The binder covers a mostly helical face of small ribosomal subunit protein bS16 from Sandaracinaceae, where nonpolar side chains lie among polar and charged ones, bordered by loop backbone.

The target sequence is MVKIRLARAGSKKRPFYHIVVTDKQNARDGRFIEQIGLYDPSKPDADARVDQDRMAYWVGVGAQVSPRVLKVSRAAAGAQAQA

The starting design, a 79-residue minibinder, is GEEEEELEEELLLIKIAIRIAVRAYRRFRRYLRRLLRRGLISRREFRRAVNTAYYFLLDIRAILNELEEAAEEEEEEEQ

This is the structural model for those sequences.
């Protein structure tokens, strides 16, 4: 089962996340299929970078999307529409 | 149980529908990109149109998350 989730990067004091597509059974090994975005929790969610085309593709093939990624994706899309 | 099977069938139908919707979304965005390149729409118009369709897909995915969680809970209770 494929899931889109946040993958921790950066340091303990300045955590930073990649938005990644993973196989749920292999996610614990740090392996992922594709990186589709970046999320910095110290900044507004609207500043996140999410590749909308890749998100749509994986959603269409049945990938689950974590609630946090859904929230971040909405905020990022809204900011892009207003700019 | 029969209730679990009915829920799984409904989930399958919804997943087929979202697959079709995503394909339509990608074709729509390609078409809009061509209009943008030709100067027939502005960047703002392009982004608004694409985002309207994109929000719809995210909403459907969120609903599917809730339904999949409910189906998993019923499966666990039947054990």
């Amino acid at each position: 089962m494929v899931k889109i989730r946040l993958a921790r990067a950066g340091s303990k004091k300045r955590p930073f996340y990649h938005i990644v597509v993973t196989d749920k059974q292999n996610a614990r090994d740090g392996r992922f299929i594709e990186q589709i975005g970046l999320y910095d929790p110290s900044k507004p969610d609207a500043d996140a970078r999410v590749d909308q085309d890749r998100m749509a593709y994986w959603v269409g093939v049945g990938a689950q999307v974590s609630p946090r990624v859904l929230k971040v994706s909405r905020a990022a899309a809204g900011a892009q529409a207003q700019a | 149980g029969e209730e679990e099977e009915e829920l799984e069938e409904e989930l399958l139908l919804i997943k087929i529908a979202i697959r079709i919707a995503v394909r339509a979304y990608r074709r729509f965005r390609r078409y809009l990109r061509r209009l943008l390149r030709r100067g027939l729409i502005s960047r703002r118009e392009f982004r608004r149109a694409v985002n309207t369709a994109y929000y719809f897909l995210l909403d459907i995915r969120a609903i599917l998350n809730e339904l999949e969680e409910a189906a998993e809970e019923e499966e666990e209770e039947e054990q």

Every structure and effect on binding here is a model's prediction, plausible perhaps, but not measured. Replacements are always in the binder, and each mutant is built on and compared with the baseline, the best design so far.

Q: In the binder's second helix, Arg47 hydrogen-bonds to the backbone of target Gln80 and Ala83, while Thr52 has no steady partner. What does R47Y/T52A do?

A: It is predicted to boost binding and becomes the baseline. Tyr47 lies against target Gln80 and Ala81, and Ala52 makes no lasting contact. A ring may suit this edge of the site, though neither replacement is tested alone.

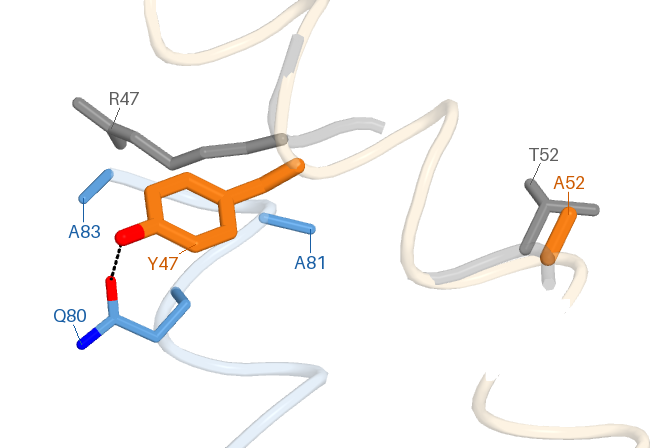
R47Y/T52A near target Gln80, Ala81 and Ala83, with old side chains gray, new ones orange and target residues blue. These views use one predicted model apiece and draw its polar contacts as dashes; only those that persist from model to model count as bonds in the text.

Q: Along that helix, binder Arg43 has no steady contact, Tyr47 touches target Gln80 and Ala81, and Leu58 meets target Leu70, Ser73 and Arg74. How does R43L/Y47W/L58T fare?

A: It scores far below the baseline, with no reliable pose. Small, polar threonine may cover the target's Leu70 poorly, or tryptophan may crowd the edge.

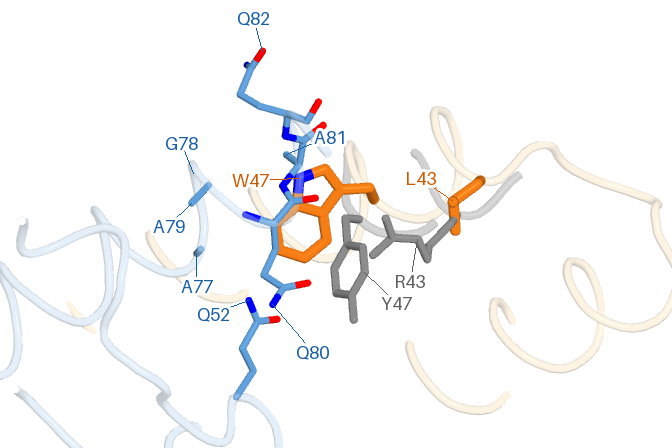
Y47W/R43L, overlaid on the baseline pose, near target Gln80 and Ala81.

Q: Binder Val22, in the first helix, rests on target Ala56 and Gly60. Binder Asn51 hydrogen-bonds to target Gln52 and the Ala77 backbone, and Asn65 to the target's Val65 backbone. What follows from V22A/R43N/N51Y/N65S?

A: The modelled interaction gets much weaker, and the binder's placement is uncertain. Tyrosine may be too bulky at 51, or serine too short at 65.

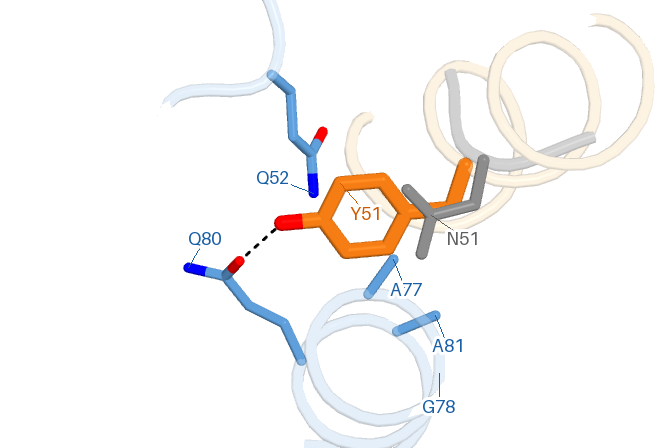
N51Y near target Gln52, Ala77 and Gln80.

Q: Mid-interface, binder Tyr54 contacts target Gln52, Met55 and Ala77, and binder Asp59 forms a salt bridge with target Arg74. What about Y54F/D59E?

A: The pair is computed to be strongly unfavorable and yields no trustworthy complex. Ring and charge are both preserved, so the contacts do not explain this.

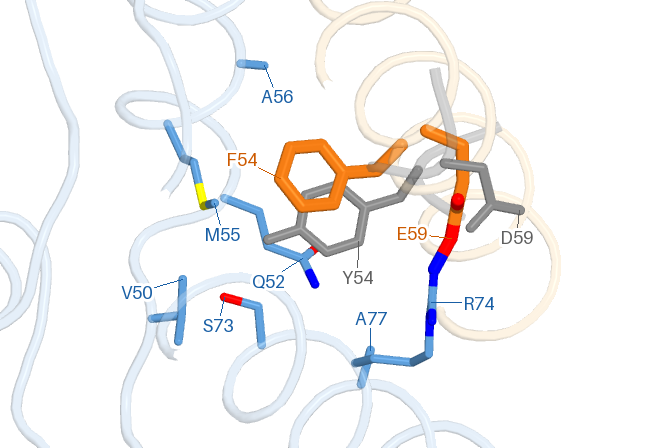
Y54F/D59E near target Gln52, Met55 and Arg74.

Q: Binder Tyr25, in the first helix, hydrogen-bonds to target Gln52 and touches Ala56. With Asp59 still paired to target Arg74, how does Y25F/D59E compare?

A: It is expected to reduce affinity sharply, and no dependable pose emerges. Phenylalanine lacks the hydrogen-bonding hydroxyl, but that alone does not establish a cause.

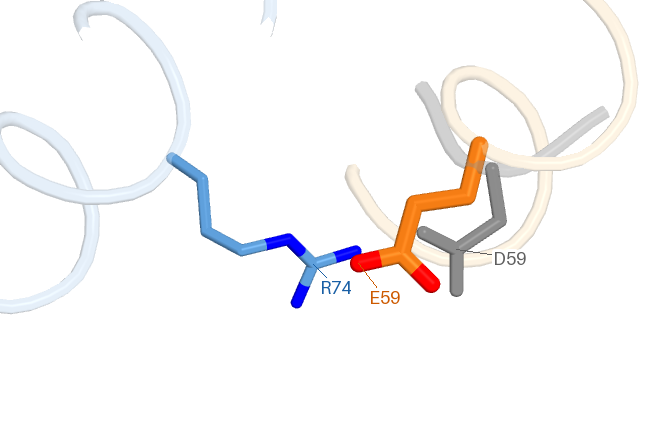
D59E, overlaid on the baseline pose, beside target Arg74.

Q: Binder Tyr55, next to Tyr54, leans on target Arg74 and Ala77 and hydrogen-bonds with the backbone at Arg74 and Gly78. What does Y54F/Y55L do?

A: Predicted binding is essentially unchanged, so the baseline stays. Phe54 keeps the tyrosine's partners, and Leu55 covers target Arg74, Ala77 and Gly78. Binder Asn51 gains a hydrogen bond to target Gln80, while Tyr47 loses its contacts. Nonpolar packing appears sufficient at 54 and 55.

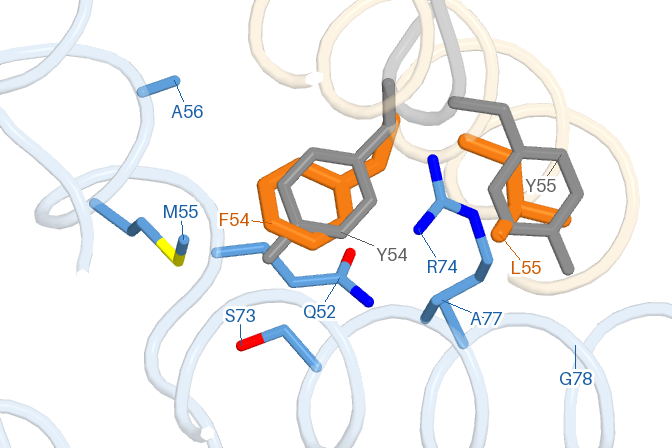
Y54F/Y55L near target Met55, Arg74 and Ala77.

Q: Binder Tyr25 and Arg29 both hydrogen-bond to target Gln52, and Asp59 pairs with target Arg74. What happens with Y25D/R29N/D59E?

A: It is predicted to diminish binding greatly, leaving the pose unresolved. Aspartate at 25 probably gives up cover over target Ala56 and brings negative charge near target Asp53.

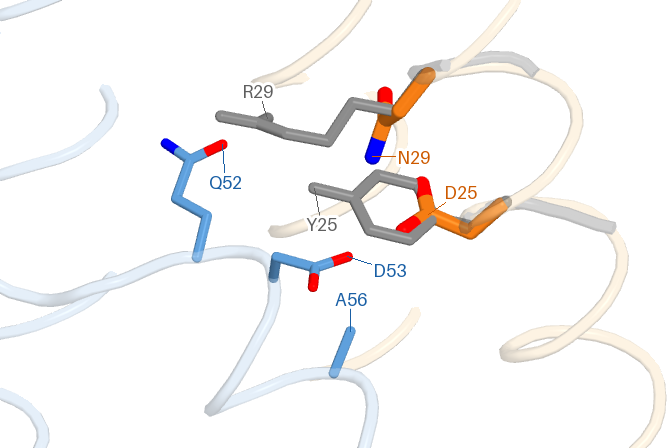
Y25D/R29N, overlaid on the baseline pose, near target Gln52, Asp53 and Ala56.

Q: Binder Ile18 touches target Val59, Val22 meets target Ala56 and Gly60, and Tyr54 lies by target Met55. How does I18L/V22A/Y54F fare?

A: It scores above the baseline and takes its place. Leu18 retains target Val59, Ala22 only grazes its partners, and Phe54 adds target Ser73. Binder Leu57 now reaches target Ala56, and Leu58 reaches Met55. The smaller residue at 22 may let the helices settle closer, though the credit is shared.

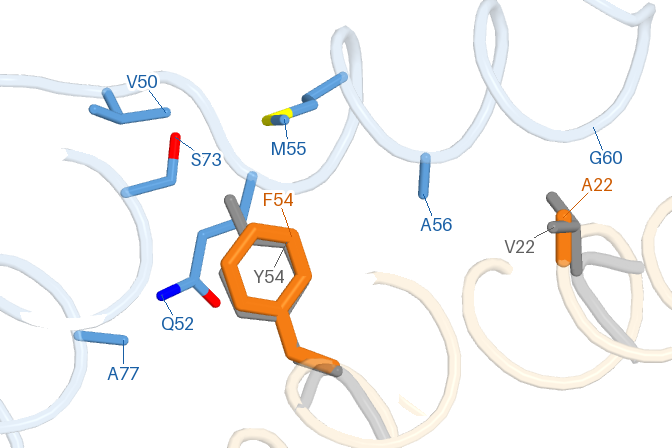
Y54F/V22A near target Met55, Ala56, Gly60 and Ser73.

Q: Binder Leu18 and Leu57 contact target Val59 and Ala56 respectively, Ala62 brushes target Leu70, and Asn65 bonds to the target's Val65 backbone. What comes of L18P/L57F/A62G/N65D?

A: The set is computed to be highly unfavorable, with no credible pose. Proline and glycine tend to destabilize helices, and aspartate cannot donate a hydrogen bond as asparagine can.

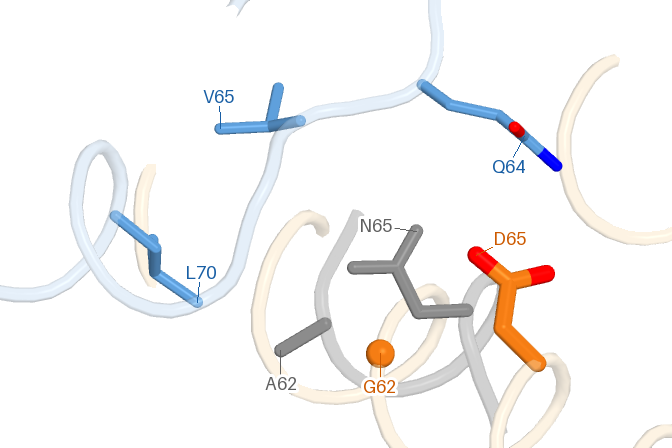
N65D/A62G near target Gln64, Val65 and Leu70.

Q: Binder Arg61 lies across target Val59, Val65 and Leu70 and hydrogen-bonds to the Ala63 backbone. Binder Leu18 touches target Val59, while Tyr25 and Asn51 bond to target Gln52. What does L18V/Y25F/N51A/R61E do?

A: The modelled interaction gets far weaker, and docking is uncertain. Glutamate probably cannot replace arginine's reach and backbone bond, and alanine at 51 offers no polar group.

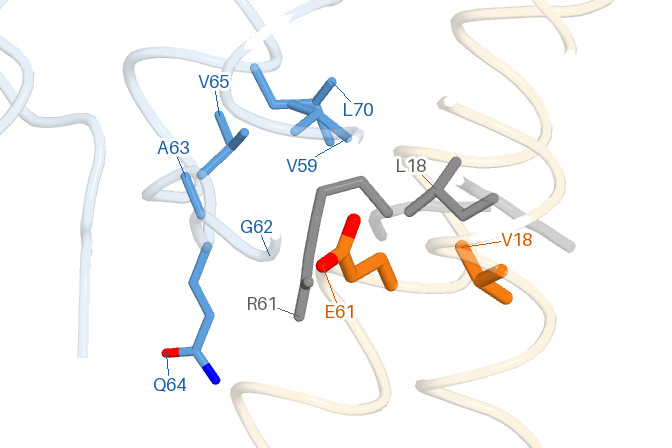
R61E/L18V near target Val59, Ala63, Val65 and Leu70.

Q: Binder Tyr25 sits against target Gln52 and Ala56, and Glu68, in the second helix, skims target Gln64. What about Y25W/E68P?

A: It is expected to reduce affinity severely, with no settled pose. Proline may disrupt the helix, or tryptophan may not fit.

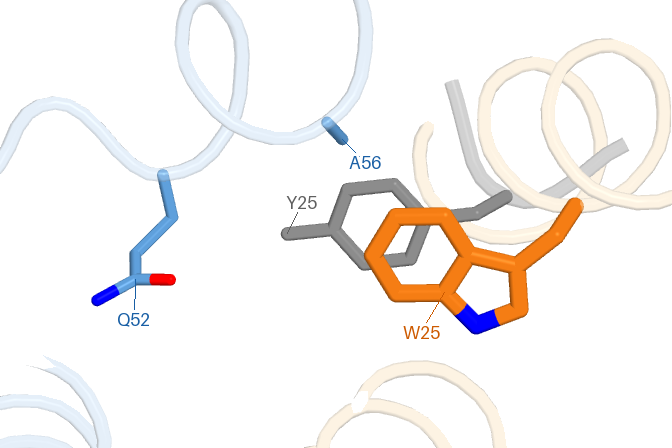
Y25W near target Gln52 and Ala56.

Q: Binder Tyr25 hydrogen-bonds to target Gln52, and Tyr55 to the target's Gly78 backbone, both packing as well. How does Y25F/Y55L compare?

A: It is predicted to boost binding and is carried forward. Phe25 still covers target Gln52 and Ala56, Leu55 keeps target Arg74 and Ala77, and binder Arg26 gains a hydrogen bond to the target's Asp53 backbone. Packing seems to matter more than either hydroxyl, so Y25F alone is unlikely to explain the earlier losses.

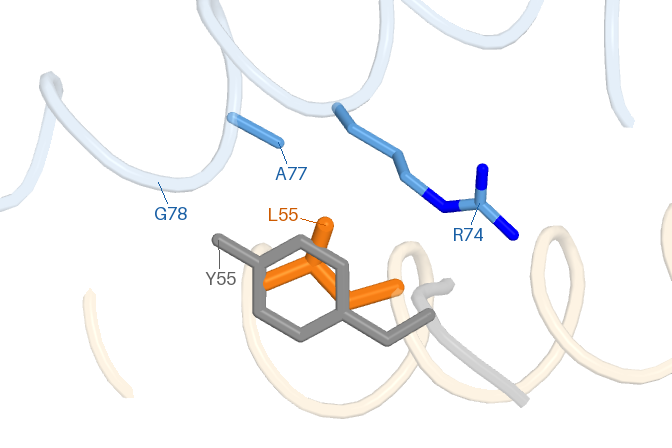
Y55L near target Arg74, Ala77 and Gly78.

Q: Binder Leu58 contacts target Met55, Leu70, Ser73 and Arg74, while Ala62 hardly reaches target Leu70 and Arg74. What follows from L58I/A62E?

A: It scores about level with the baseline, which is retained. Ile58 loses target Ser73, while Glu62 packs against target Leu70 and forms a salt bridge with Arg74. These changes may cancel, or the extra bridge may add little.

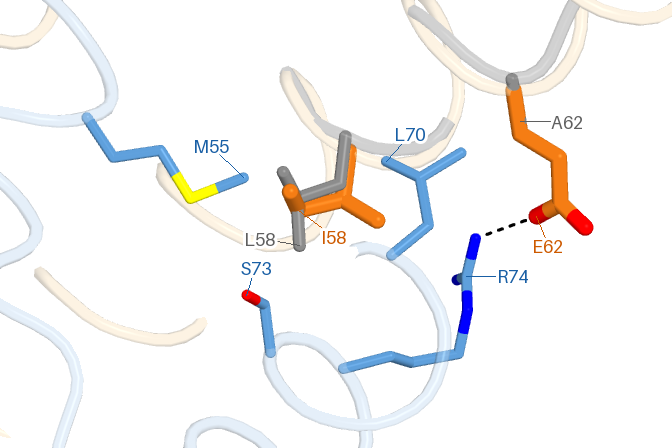
L58I/A62E near target Met55, Leu70, Ser73 and Arg74.

Q: Binder Tyr31, in the first helix, has no steady partner, and Asn51 bonds to target Gln52 and the Ala77 backbone. What does Y31R/N51S do?

A: It is computed to be favorable and becomes the baseline. Arg31 makes no lasting contact, but Ser51 hydrogen-bonds to target Gln52 and Gln80 and nestles against Ala77 and Ala81. Binder Arg44 and Arg48 now reach target Ala83. A small polar residue plausibly lets the target's tail approach, although Arg31 may contribute indirectly.

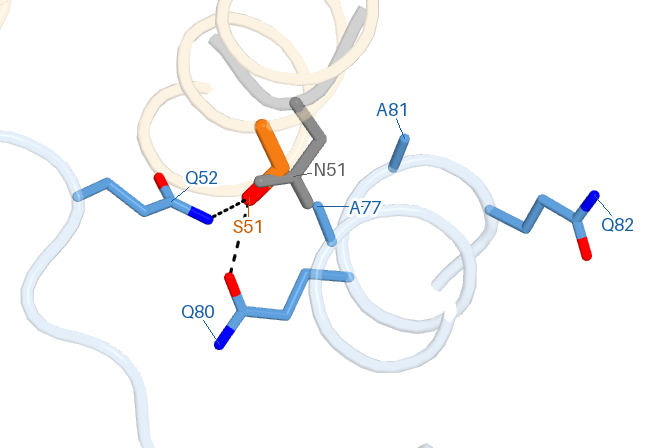
N51S near target Gln52, Ala77, Gln80 and Ala81.

Q: Binder Arg29 touches target Asp53, Arg44 and Arg48 engage target Ala83, and Leu58 meets target Leu70, Ser73 and Arg74. How does R29L/R44N/R48K/L58F fare?

A: It scores well below the baseline and cannot be placed reliably. Phenylalanine may overfill the space at 58, and losing the arginines may loosen the interface's edges.

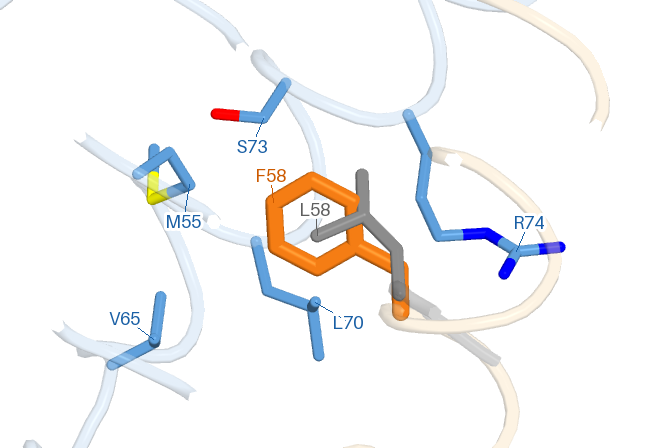
L58F near target Met55, Leu70, Ser73 and Arg74.

Q: Binder Asp59 pairs with target Arg74, while Leu40 in the loop and Leu64 and Glu75 in the second helix lack steady contacts. What happens with L40E/D59E/L64Y/E75R?

A: It is expected to enhance affinity and is kept. Glu59 preserves the salt bridge, and the other new residues have no steady partner. Binder Phe54 gains target Val50 and Ala56, and Leu57 gains target Val59, which Leu18 releases. The benefit may be indirect. D59E also appears in three much poorer mutants, so its effect seems to depend on context, in a way the contacts do not explain.

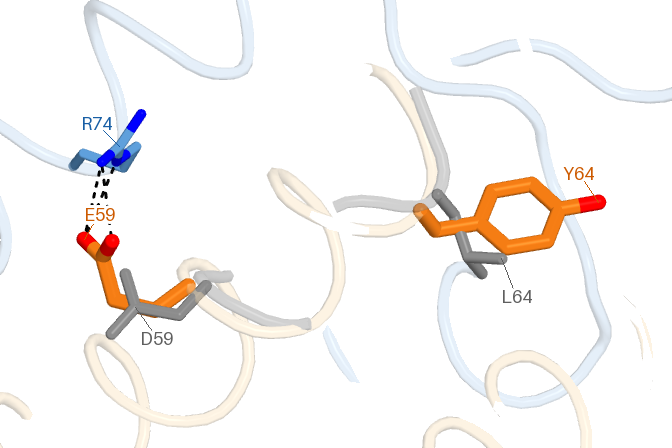
D59E/L64Y, with target Arg74.

That mutant is the best overall, scoring far above the starting design with a confidently predicted interface. Its sequence is GEEEEELEEELLLIKIALRIAARAFRRFRRRLRRLLRRGEISRREFYRAVSAAFLFLLEIRAIYNELEEAAEEEREEEQ

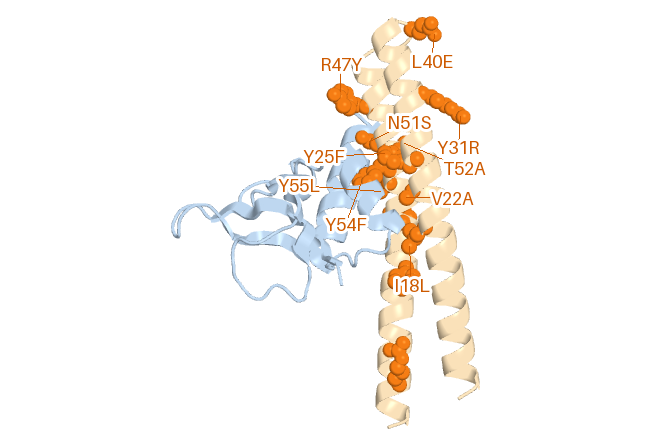
The final complex, target pale blue and binder pale orange, with side chains that differ from the start as orange spheres.

The predictions favor a nonpolar center on the binder: Phe25 and Phe54 over the target's Gln52 to Ala56 stretch, Leu57 on target Ala56 and Val59, and Leu55 and Leu58 along the target's Leu70 to Ala77 stretch. Small alanine at 22 fits this arrangement.

Around that center, they favor a small polar side chain at binder position 51, between target Gln52 and Gln80, and an acid at 59 facing target Arg74. Binder Arg26, never varied, pairs with target Asp53. Binder Arg61 and Asn65 bond to the target's loop backbone at Ala63 and Val65, while Arg44 and Arg48 hold its tail at Ala83.

The predictions argue against proline or glycine in the helices, acids at 25, 61 or 65, tryptophan at 25 or 47, large rings at 51 or 58, and threonine at 58. Each of these comes with other replacements, so they are suspects rather than isolated causes.